# Mutating an antibody Fv against a YCII-related protein

The target is a YCII-related domain-containing protein from Legionellales.

Target sequence: MFIVQLTYLVPINEVNKYLQAHREFLDYHYKQGLLVASGPMKPPTGGIIIAATNDRAHLESVFKQDPYYLAEIAEYQFIEFTPVKHRNELKELIQKTEGKLC

Starting Fv, with heavy (HC) and light (LC) chains each numbered sequentially: VH: EVQLVQSGAEVKKPGESLKISCKGSGYTFTKYWIGWVRQMPGKGLEWMGDISLRNSRIYYSEKFKVQVTISADKSISTAYLQWSSLKASDTAMYYCARLNMKLYDAYDYWGQGTLVTVSS VL: DIVMTQTPLSLSVTPGQPASISCRSSQSLYDEEWGTFLHWYLQKPGQSPQLLIYEVSNRFEGVPDRFSGSGSGTDFTLKISRVEAEDVGVYYCMQSIQISLTFGQGTKVEIK

Here is the predicted structure of the unmutated complex.
Amino acid sequence: MFIVQLTYLVPINEVNKYLQAHREFLDYHYKQGLLVASGPMKPPTGGIIIAATNDRAHLESVFKQDPYYLAEIAEYQFIEFTPVKHRNELKELIQKTEGKLC
Amino acid sequence: EVQLVQSGAEVKKPGESLKISCKGSGYTFTKYWIGWVRQMPGKGLEWMGDISLRNSRIYYSEKFKVQVTISADKSISTAYLQWSSLKASDTAMYYCARLNMKLYDAYDYWGQGTLVTVSS
Amino acid sequence: DIVMTQTPLSLSVTPGQPASISCRSSQSLYDEEWGTFLHWYLQKPGQSPQLLIYEVSNRFEGVPDRFSGSGSGTDFTLKISRVEAEDVGVYYCMQSIQISLTFGQGTKVEIK
Repeated sequence: MFIVQLTYLVPINEVNKYLQAHREFLDYHYKQGLLVASGPMKPPTGGIIIAATNDRAHLESVFKQDPYYLAEIAEYQFIEFTPVKHRNELKELIQKTEGKLC
Repeated sequence: EVQLVQSGAEVKKPGESLKISCKGSGYTFTKYWIGWVRQMPGKGLEWMGDISLRNSRIYYSEKFKVQVTISADKSISTAYLQWSSLKASDTAMYYCARLNMKLYDAYDYWGQGTLVTVSS
Repeated sequence: DIVMTQTPLSLSVTPGQPASISCRSSQSLYDEEWGTFLHWYLQKPGQSPQLLIYEVSNRFEGVPDRFSGSGSGTDFTLKISRVEAEDVGVYYCMQSIQISLTFGQGTKVEIK
């Protein structure tokens, strides 16, 4: 699984101009089953996105289509991790991610 | 210690050019935006514009965008405010301030101000 | 541009007494994603402005706890629980919800 950490390069009031387009981009990828959860950080210097994949190259190519990326208002860090401990509600999601083609 | 140090007071005549500076220290200059704020004698605070020290992206107030030029030289951690032709109505105190996104785009640290006097 | 209206414009306070300053915006400063973009500054006589309160109610580092902020939407209040001599100056609210940042007209606080 991945944490995608966004760091904003512009004031929050400028990020806000792209927020709707960014949400629509995220909504599409929620529907595709790629994304698990996302939201702004506190303090709001960026955002966190949790992705259910082990394919770094695909994930990186997906986020090159993010309105935030296209406008050059955020930079991205892709952090892979193995969820060795998790709630039972996430068990199927994690197994599917690791076994992708089961 | 975060500091913003501005250039000294200026006494000018109408029609002269001027470039004032704001030098940052004690922090990673390219991680923040710098704003310029005008205070006319006995008046309140007016936002003039903000500049990114990472990529020199600039946002101007509509009121000031044709009156001043905002620029930066990130190699010396310095932002600038410039007039090509000063007017008597430009007589004011000019502050630079650091915009902090962690503080919801508030200005957290301010320069000491540069007094610009334009008289005939 | 968002108009920020402060009341009162001038306030005379006996030392040790409370003070309250109102700030009203022409439109909401609340964003459901980010929060509320309302900040308070103090400009002491002969000095630069200094940040007191950011995001309605958070005190900036080094600001005494006698300063508190409250409000939501379009209506905000700065309170000083016990005014001291060092609190004299002009208080400004500012919105940062839009790129075009705007300040209130200022409230001068004096000791009588």

Every structure and every shift in binding described here comes from computation, not experiment.

## 1. HC K102->L

HC K102->L scores far below the starting design, which remains the baseline. The CDR-H3 lysine lies against target P43 and T45, whereas the leucine mutant cannot be placed reliably. A branched side chain may fit poorly here, but there are no dependable contacts to confirm it.

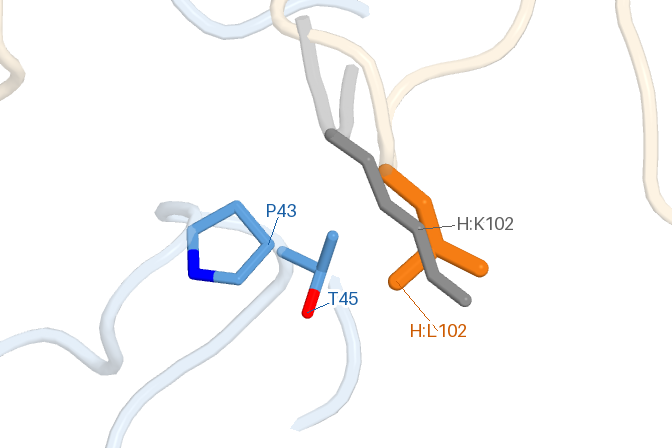
HC K102->L near target P43 and T45, with the old side chain gray, the new one orange and target residues blue. Throughout, dashed lines are the polar contacts of just the one model drawn; the discussion ignores those that don't recur across predictions.

## 2. HC D105->Y

HC D105->Y ranks about level with the baseline and is not kept. The CDR-H3 aspartate hydrogen-bonds to the backbone of target I12 and N13 and to the N13 side chain. Tyrosine still touches target P11 and I12 but bonds to the V10 backbone instead. Neighboring HC contacts also rearrange, so gains may offset losses.

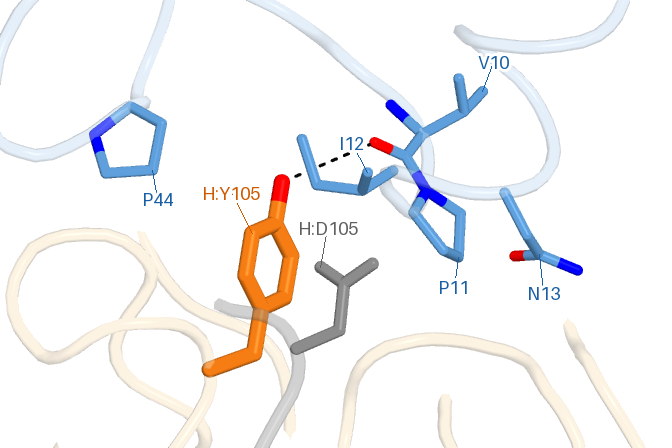
HC D105->Y with target V10, P11, I12, N13 and P44.

## 3. HC D105->T

HC D105->T leaves predicted binding essentially unchanged, and aspartate stays. Threonine only grazes target P11 and I12 and makes none of aspartate's hydrogen bonds. New contacts elsewhere, HC Y104 with target P43 and LC W34 with target L19, may compensate.

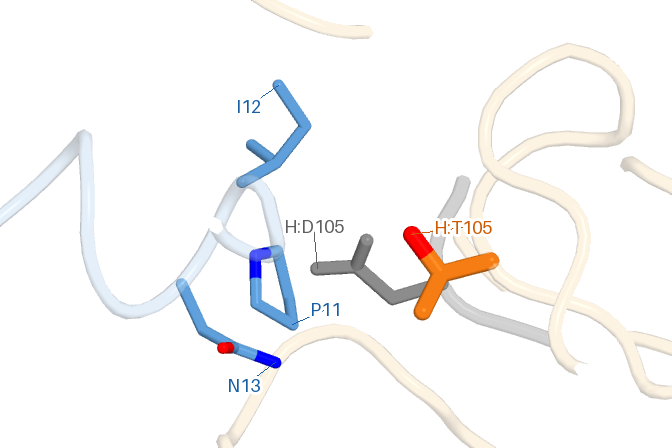
HC D105->T beside target P11, I12 and N13.

## 4. LC D31->S

LC D31->S scores far above the baseline and replaces it. The CDR-L1 aspartate hydrogen-bonds to target N16, while serine has no lasting contact with the target. LC W34 also loses its bond to target N16 but reaches target L19, and HC R57 gains a bond to the backbone of target E72. The benefit seems indirect: a small, neutral residue may let its neighbors settle more comfortably.

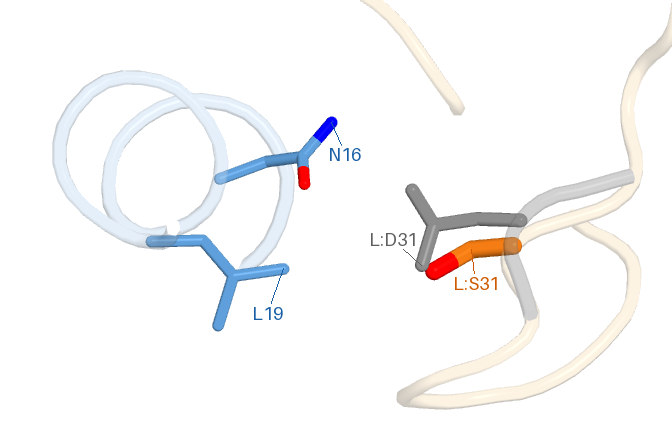
LC D31->S near target N16 and L19.

## 5. HC M101->I

With HC M101->I the modelled interface improves, and the mutation is carried forward. Both side chains sit against target P11 and I12 from CDR-H3, and HC D105 loses its bond to the side chain of target N13, so the contacts alone do not explain the gain. Isoleucine is less flexible than methionine and may cover the same nonpolar patch at a lower entropic cost.

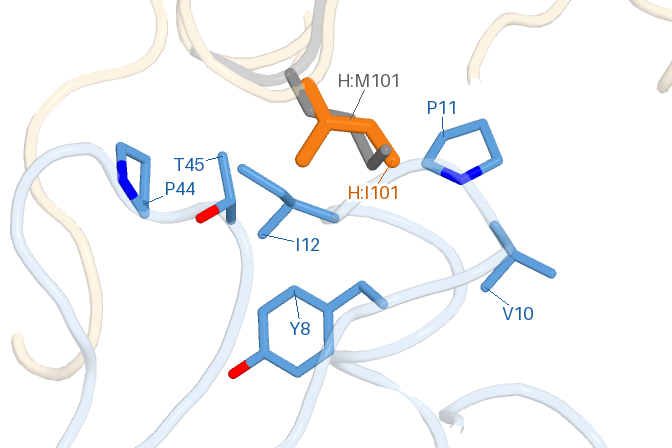
HC M101->I among target Y8, V10, P11, I12, P44 and T45.

## 6. HC D105->V

HC D105->V is strongly disfavored by the calculation and is dropped. Valine still meets target P11 and I12 but cannot bond to the backbone of I12 and N13, and HC L99 loses touch with target P11. Unpaired backbone groups may be costly beside a purely nonpolar side chain. Tyrosine and threonine give up the same bonds without penalty, though each has a hydroxyl and sits in an earlier baseline.

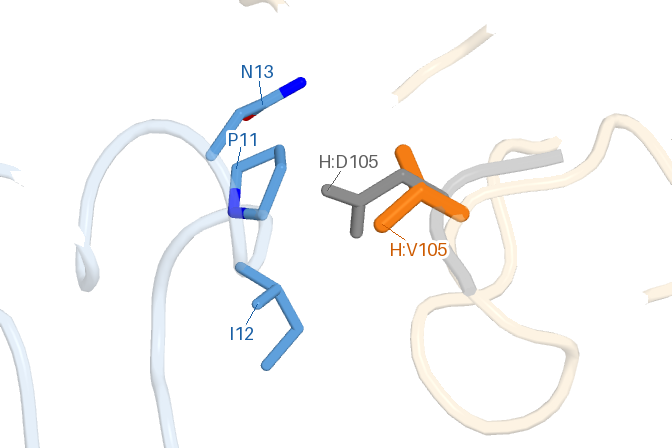
HC D105->V with target P11, I12 and N13.

## 7. HC W33->L

HC W33->L ranks lower, so tryptophan stays. In CDR-H1, it spans target L9, V10 and P11 and hydrogen-bonds to the L9 backbone. Leucine reaches only target P11, and HC R57 loses its hold on target V10 and E72. New bonds from HC S52 and N55 to the target backbone apparently cannot replace the broad indole ring.

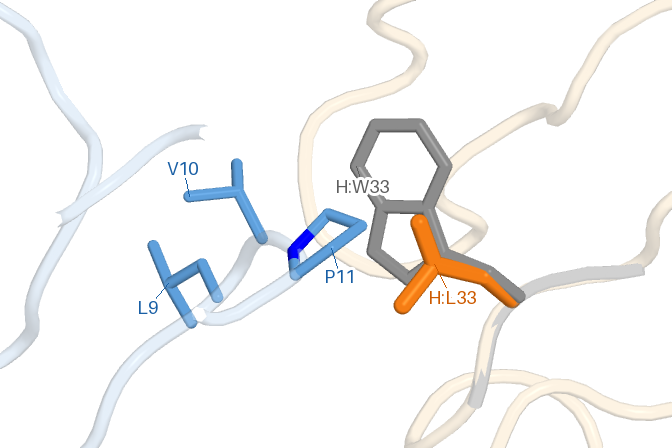
HC W33->L against target L9, V10 and P11.

## 8. LC S96->H

LC S96->H is a much poorer predicted binder, and the baseline holds. This CDR-L3 position bonds to target N13 through its own backbone; histidine keeps that bond and adds a side-chain bond to the same residue. LC W34 meanwhile trades target L19 for N16 and P40. The larger ring may disturb the surrounding fit, a reminder that an added hydrogen bond need not help.

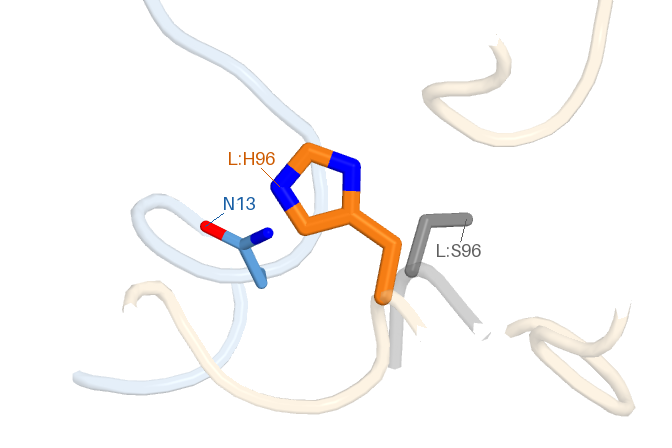
LC S96->H beside target N13.

## 9. HC L99->F

HC L99->F scores below the baseline and is set aside. Leucine and phenylalanine both rest on target P11 from CDR-H3, so the contacts offer no explanation. The rigid aromatic ring may simply be too large for the space.

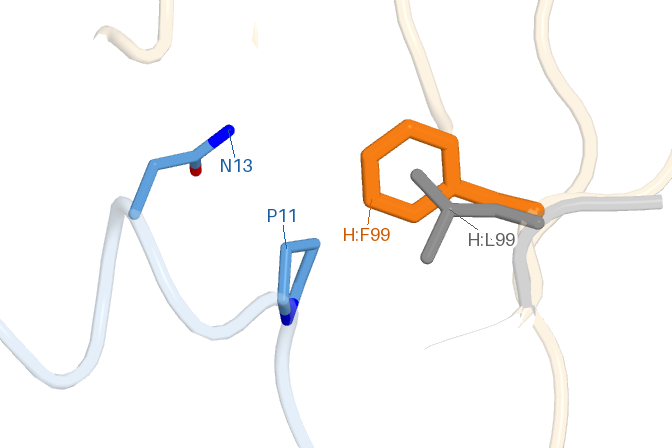
HC L99->F near target P11 and N13.

## 10. HC R57->Y

With HC R57->Y the modelled interface deteriorates sharply, and arginine is retained. The CDR-H2 arginine lies along target V10 and bonds to the backbone of target A71 and E72. Tyrosine offers only a hydrogen bond to target E72. Arginine's reach and multiple donors probably suit these backbone carbonyls better than a hydroxyl does.

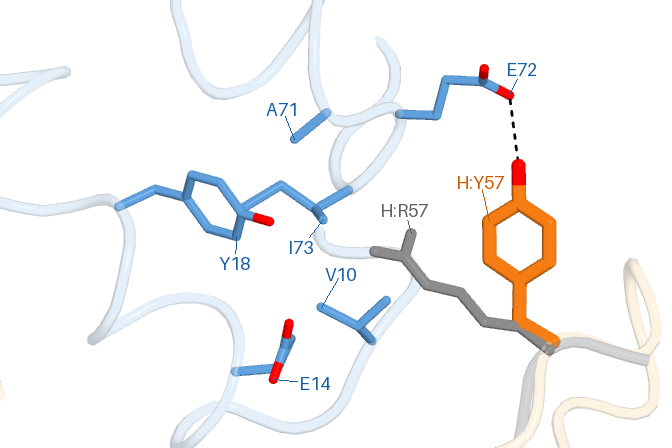
HC R57->Y with target V10, E14, Y18, A71, E72 and I73.

## 11. HC D105->N

HC D105->N ranks far lower and is discarded. The mutant yields no trustworthy pose to compare with aspartate's bonds to the backbone of target I12 and N13. Asparagine is similar in size but swaps an acceptor for a donor, which may suit backbone NH groups poorly. Lost charge alone is an incomplete explanation, since the starting design tolerates tyrosine and threonine.

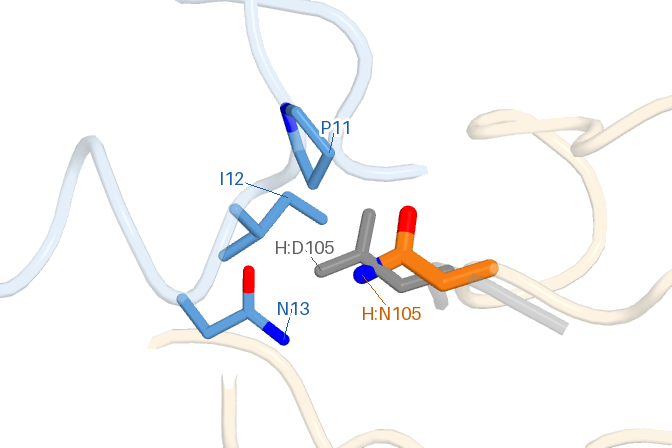
HC D105->N near target P11, I12 and N13.

## 12. HC R54->Y

HC R54->Y scores about the same as the baseline, which is unchanged. Like arginine, tyrosine contacts target L9 from CDR-H2, and it adds a hydrogen bond to target E75. That bond appears to bring little net benefit, perhaps because water competes for it.

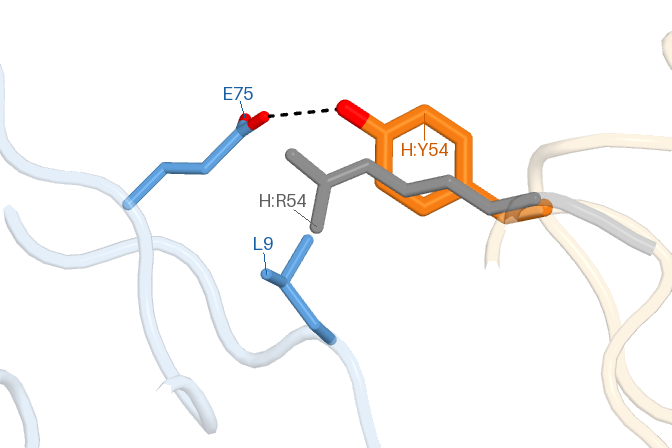
HC R54->Y beside target L9 and E75.

## 13. HC K102->A

HC K102->A is favored by the calculation and joins the baseline. Alanine keeps the contact with target P43 and gives up T45, while HC D105 regains its bond to the side chain of target N13. Lysine's charge is evidently dispensable. Together with leucine's poor showing, this suggests limited room, which a methyl group fits and a flexible lysine can work around.

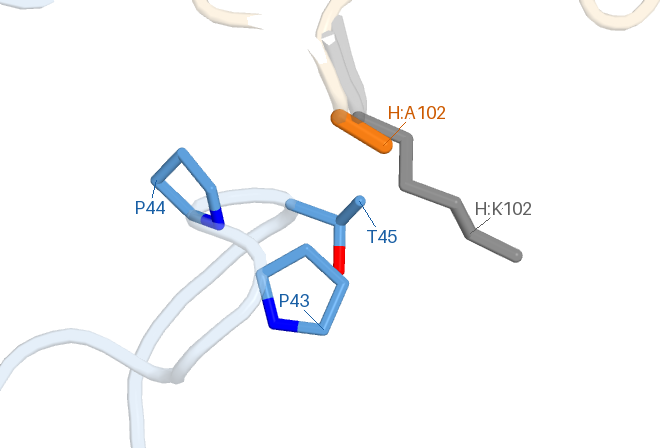
HC K102->A with target P43, P44 and T45.

## 14. LC I99->K

LC I99->K is a better predicted binder and becomes the baseline. The CDR-L3 isoleucine merely leans on target N13, whereas lysine hydrogen-bonds to it and forms a salt bridge with target E14. Matching this polar, acidic patch seems to outweigh the lost contacts of LC W34 with target P44 and LC Q98 with target N13.

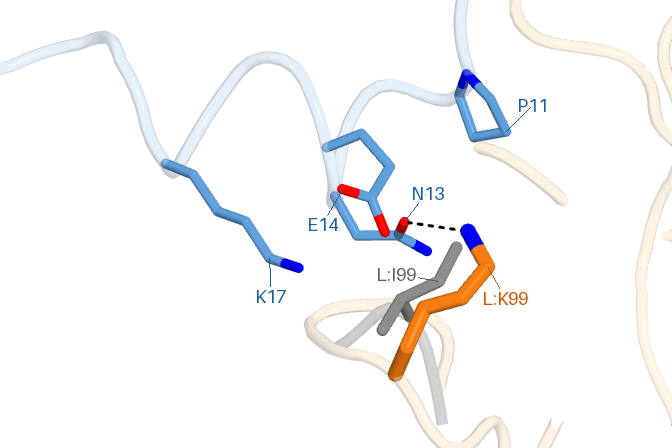
LC I99->K among target P11, N13, E14 and K17.

## 15. HC R54->I

HC R54->I makes no appreciable difference to the ranking and is not adopted. In this baseline, arginine touches target L9 and forms a salt bridge with target E75; isoleucine keeps only the former. Arginine, tyrosine and isoleucine all reach target L9 and fare alike, suggesting that pairing with E75 matters little.

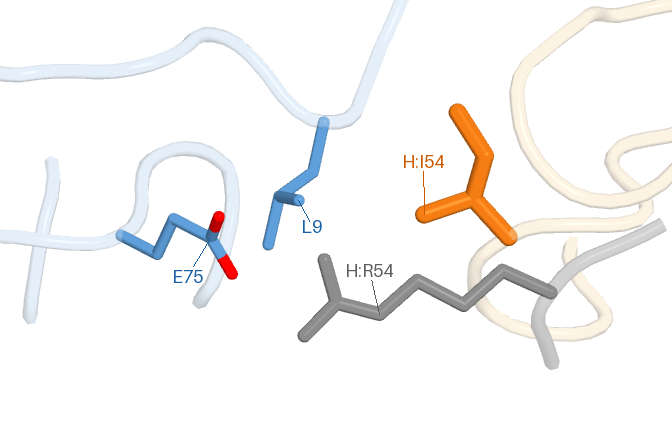
HC R54->I near target L9 and E75.

## 16. HC Y104->K

HC Y104->K scores far below the baseline, so tyrosine remains. Both residues contact target P44 from CDR-H3, but an aromatic face generally suits a proline ring better than a charged chain does. The effect also spreads: LC E32 loses its salt bridge with target R23, and LC W34 exchanges a bond to target Y8 and contact with L19 for interactions with N16, P40 and P44. Either change could contribute.

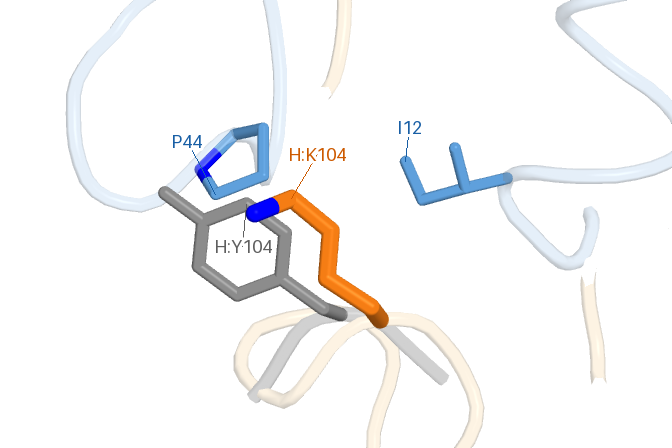
HC Y104->K beside target I12 and P44.

## The final design

The best design combines LC D31->S + HC M101->I + HC K102->A + LC I99->K. It ranks far higher than the start, and its interface is predicted with confidence.

Final sequence: VH: EVQLVQSGAEVKKPGESLKISCKGSGYTFTKYWIGWVRQMPGKGLEWMGDISLRNSRIYYSEKFKVQVTISADKSISTAYLQWSSLKASDTAMYYCARLNIALYDAYDYWGQGTLVTVSS VL: DIVMTQTPLSLSVTPGQPASISCRSSQSLYSEEWGTFLHWYLQKPGQSPQLLIYEVSNRFEGVPDRFSGSGSGTDFTLKISRVEAEDVGVYYCMQSIQKSLTFGQGTKVEIK

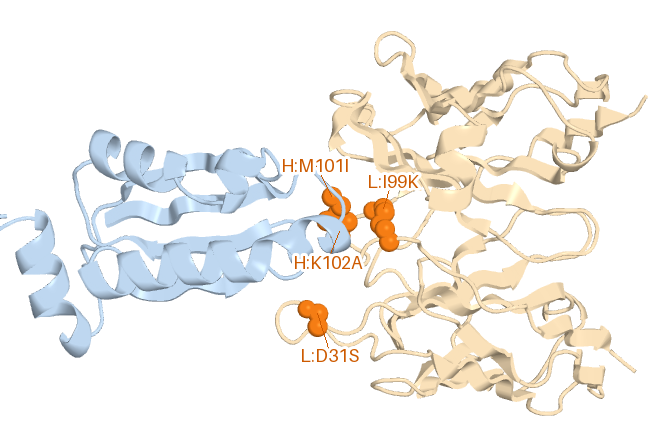
The final complex, with the target pale blue, the binder pale orange and side chains that differ from the start as orange spheres.

## What this target wants

The modelled interface centers on the target stretch from Y8 to E14. The predictions favor tryptophan at HC 33 and arginine at HC 57, each combining nonpolar contact with hydrogen bonding to the target backbone. Around target P11, they prefer leucine at HC 99 and isoleucine at HC 101, with aspartate the safest choice at HC 105. They also favor tyrosine at HC 104 against target P44 and lysine at LC 99 facing target N13 and E14.

Small residues do best at HC 102, LC 31 and LC 96, while HC 54 tolerates varied side chains that reach target L9. LC W34 covers a largely hydrophobic patch and LC E32 and E33 pair with target R23, although no mutant tests these positions directly.

The predictions argue against leucine at HC 33 or 102, tyrosine at HC 57, rings at HC 99 or LC 96, lysine at HC 104, and valine or asparagine at HC 105.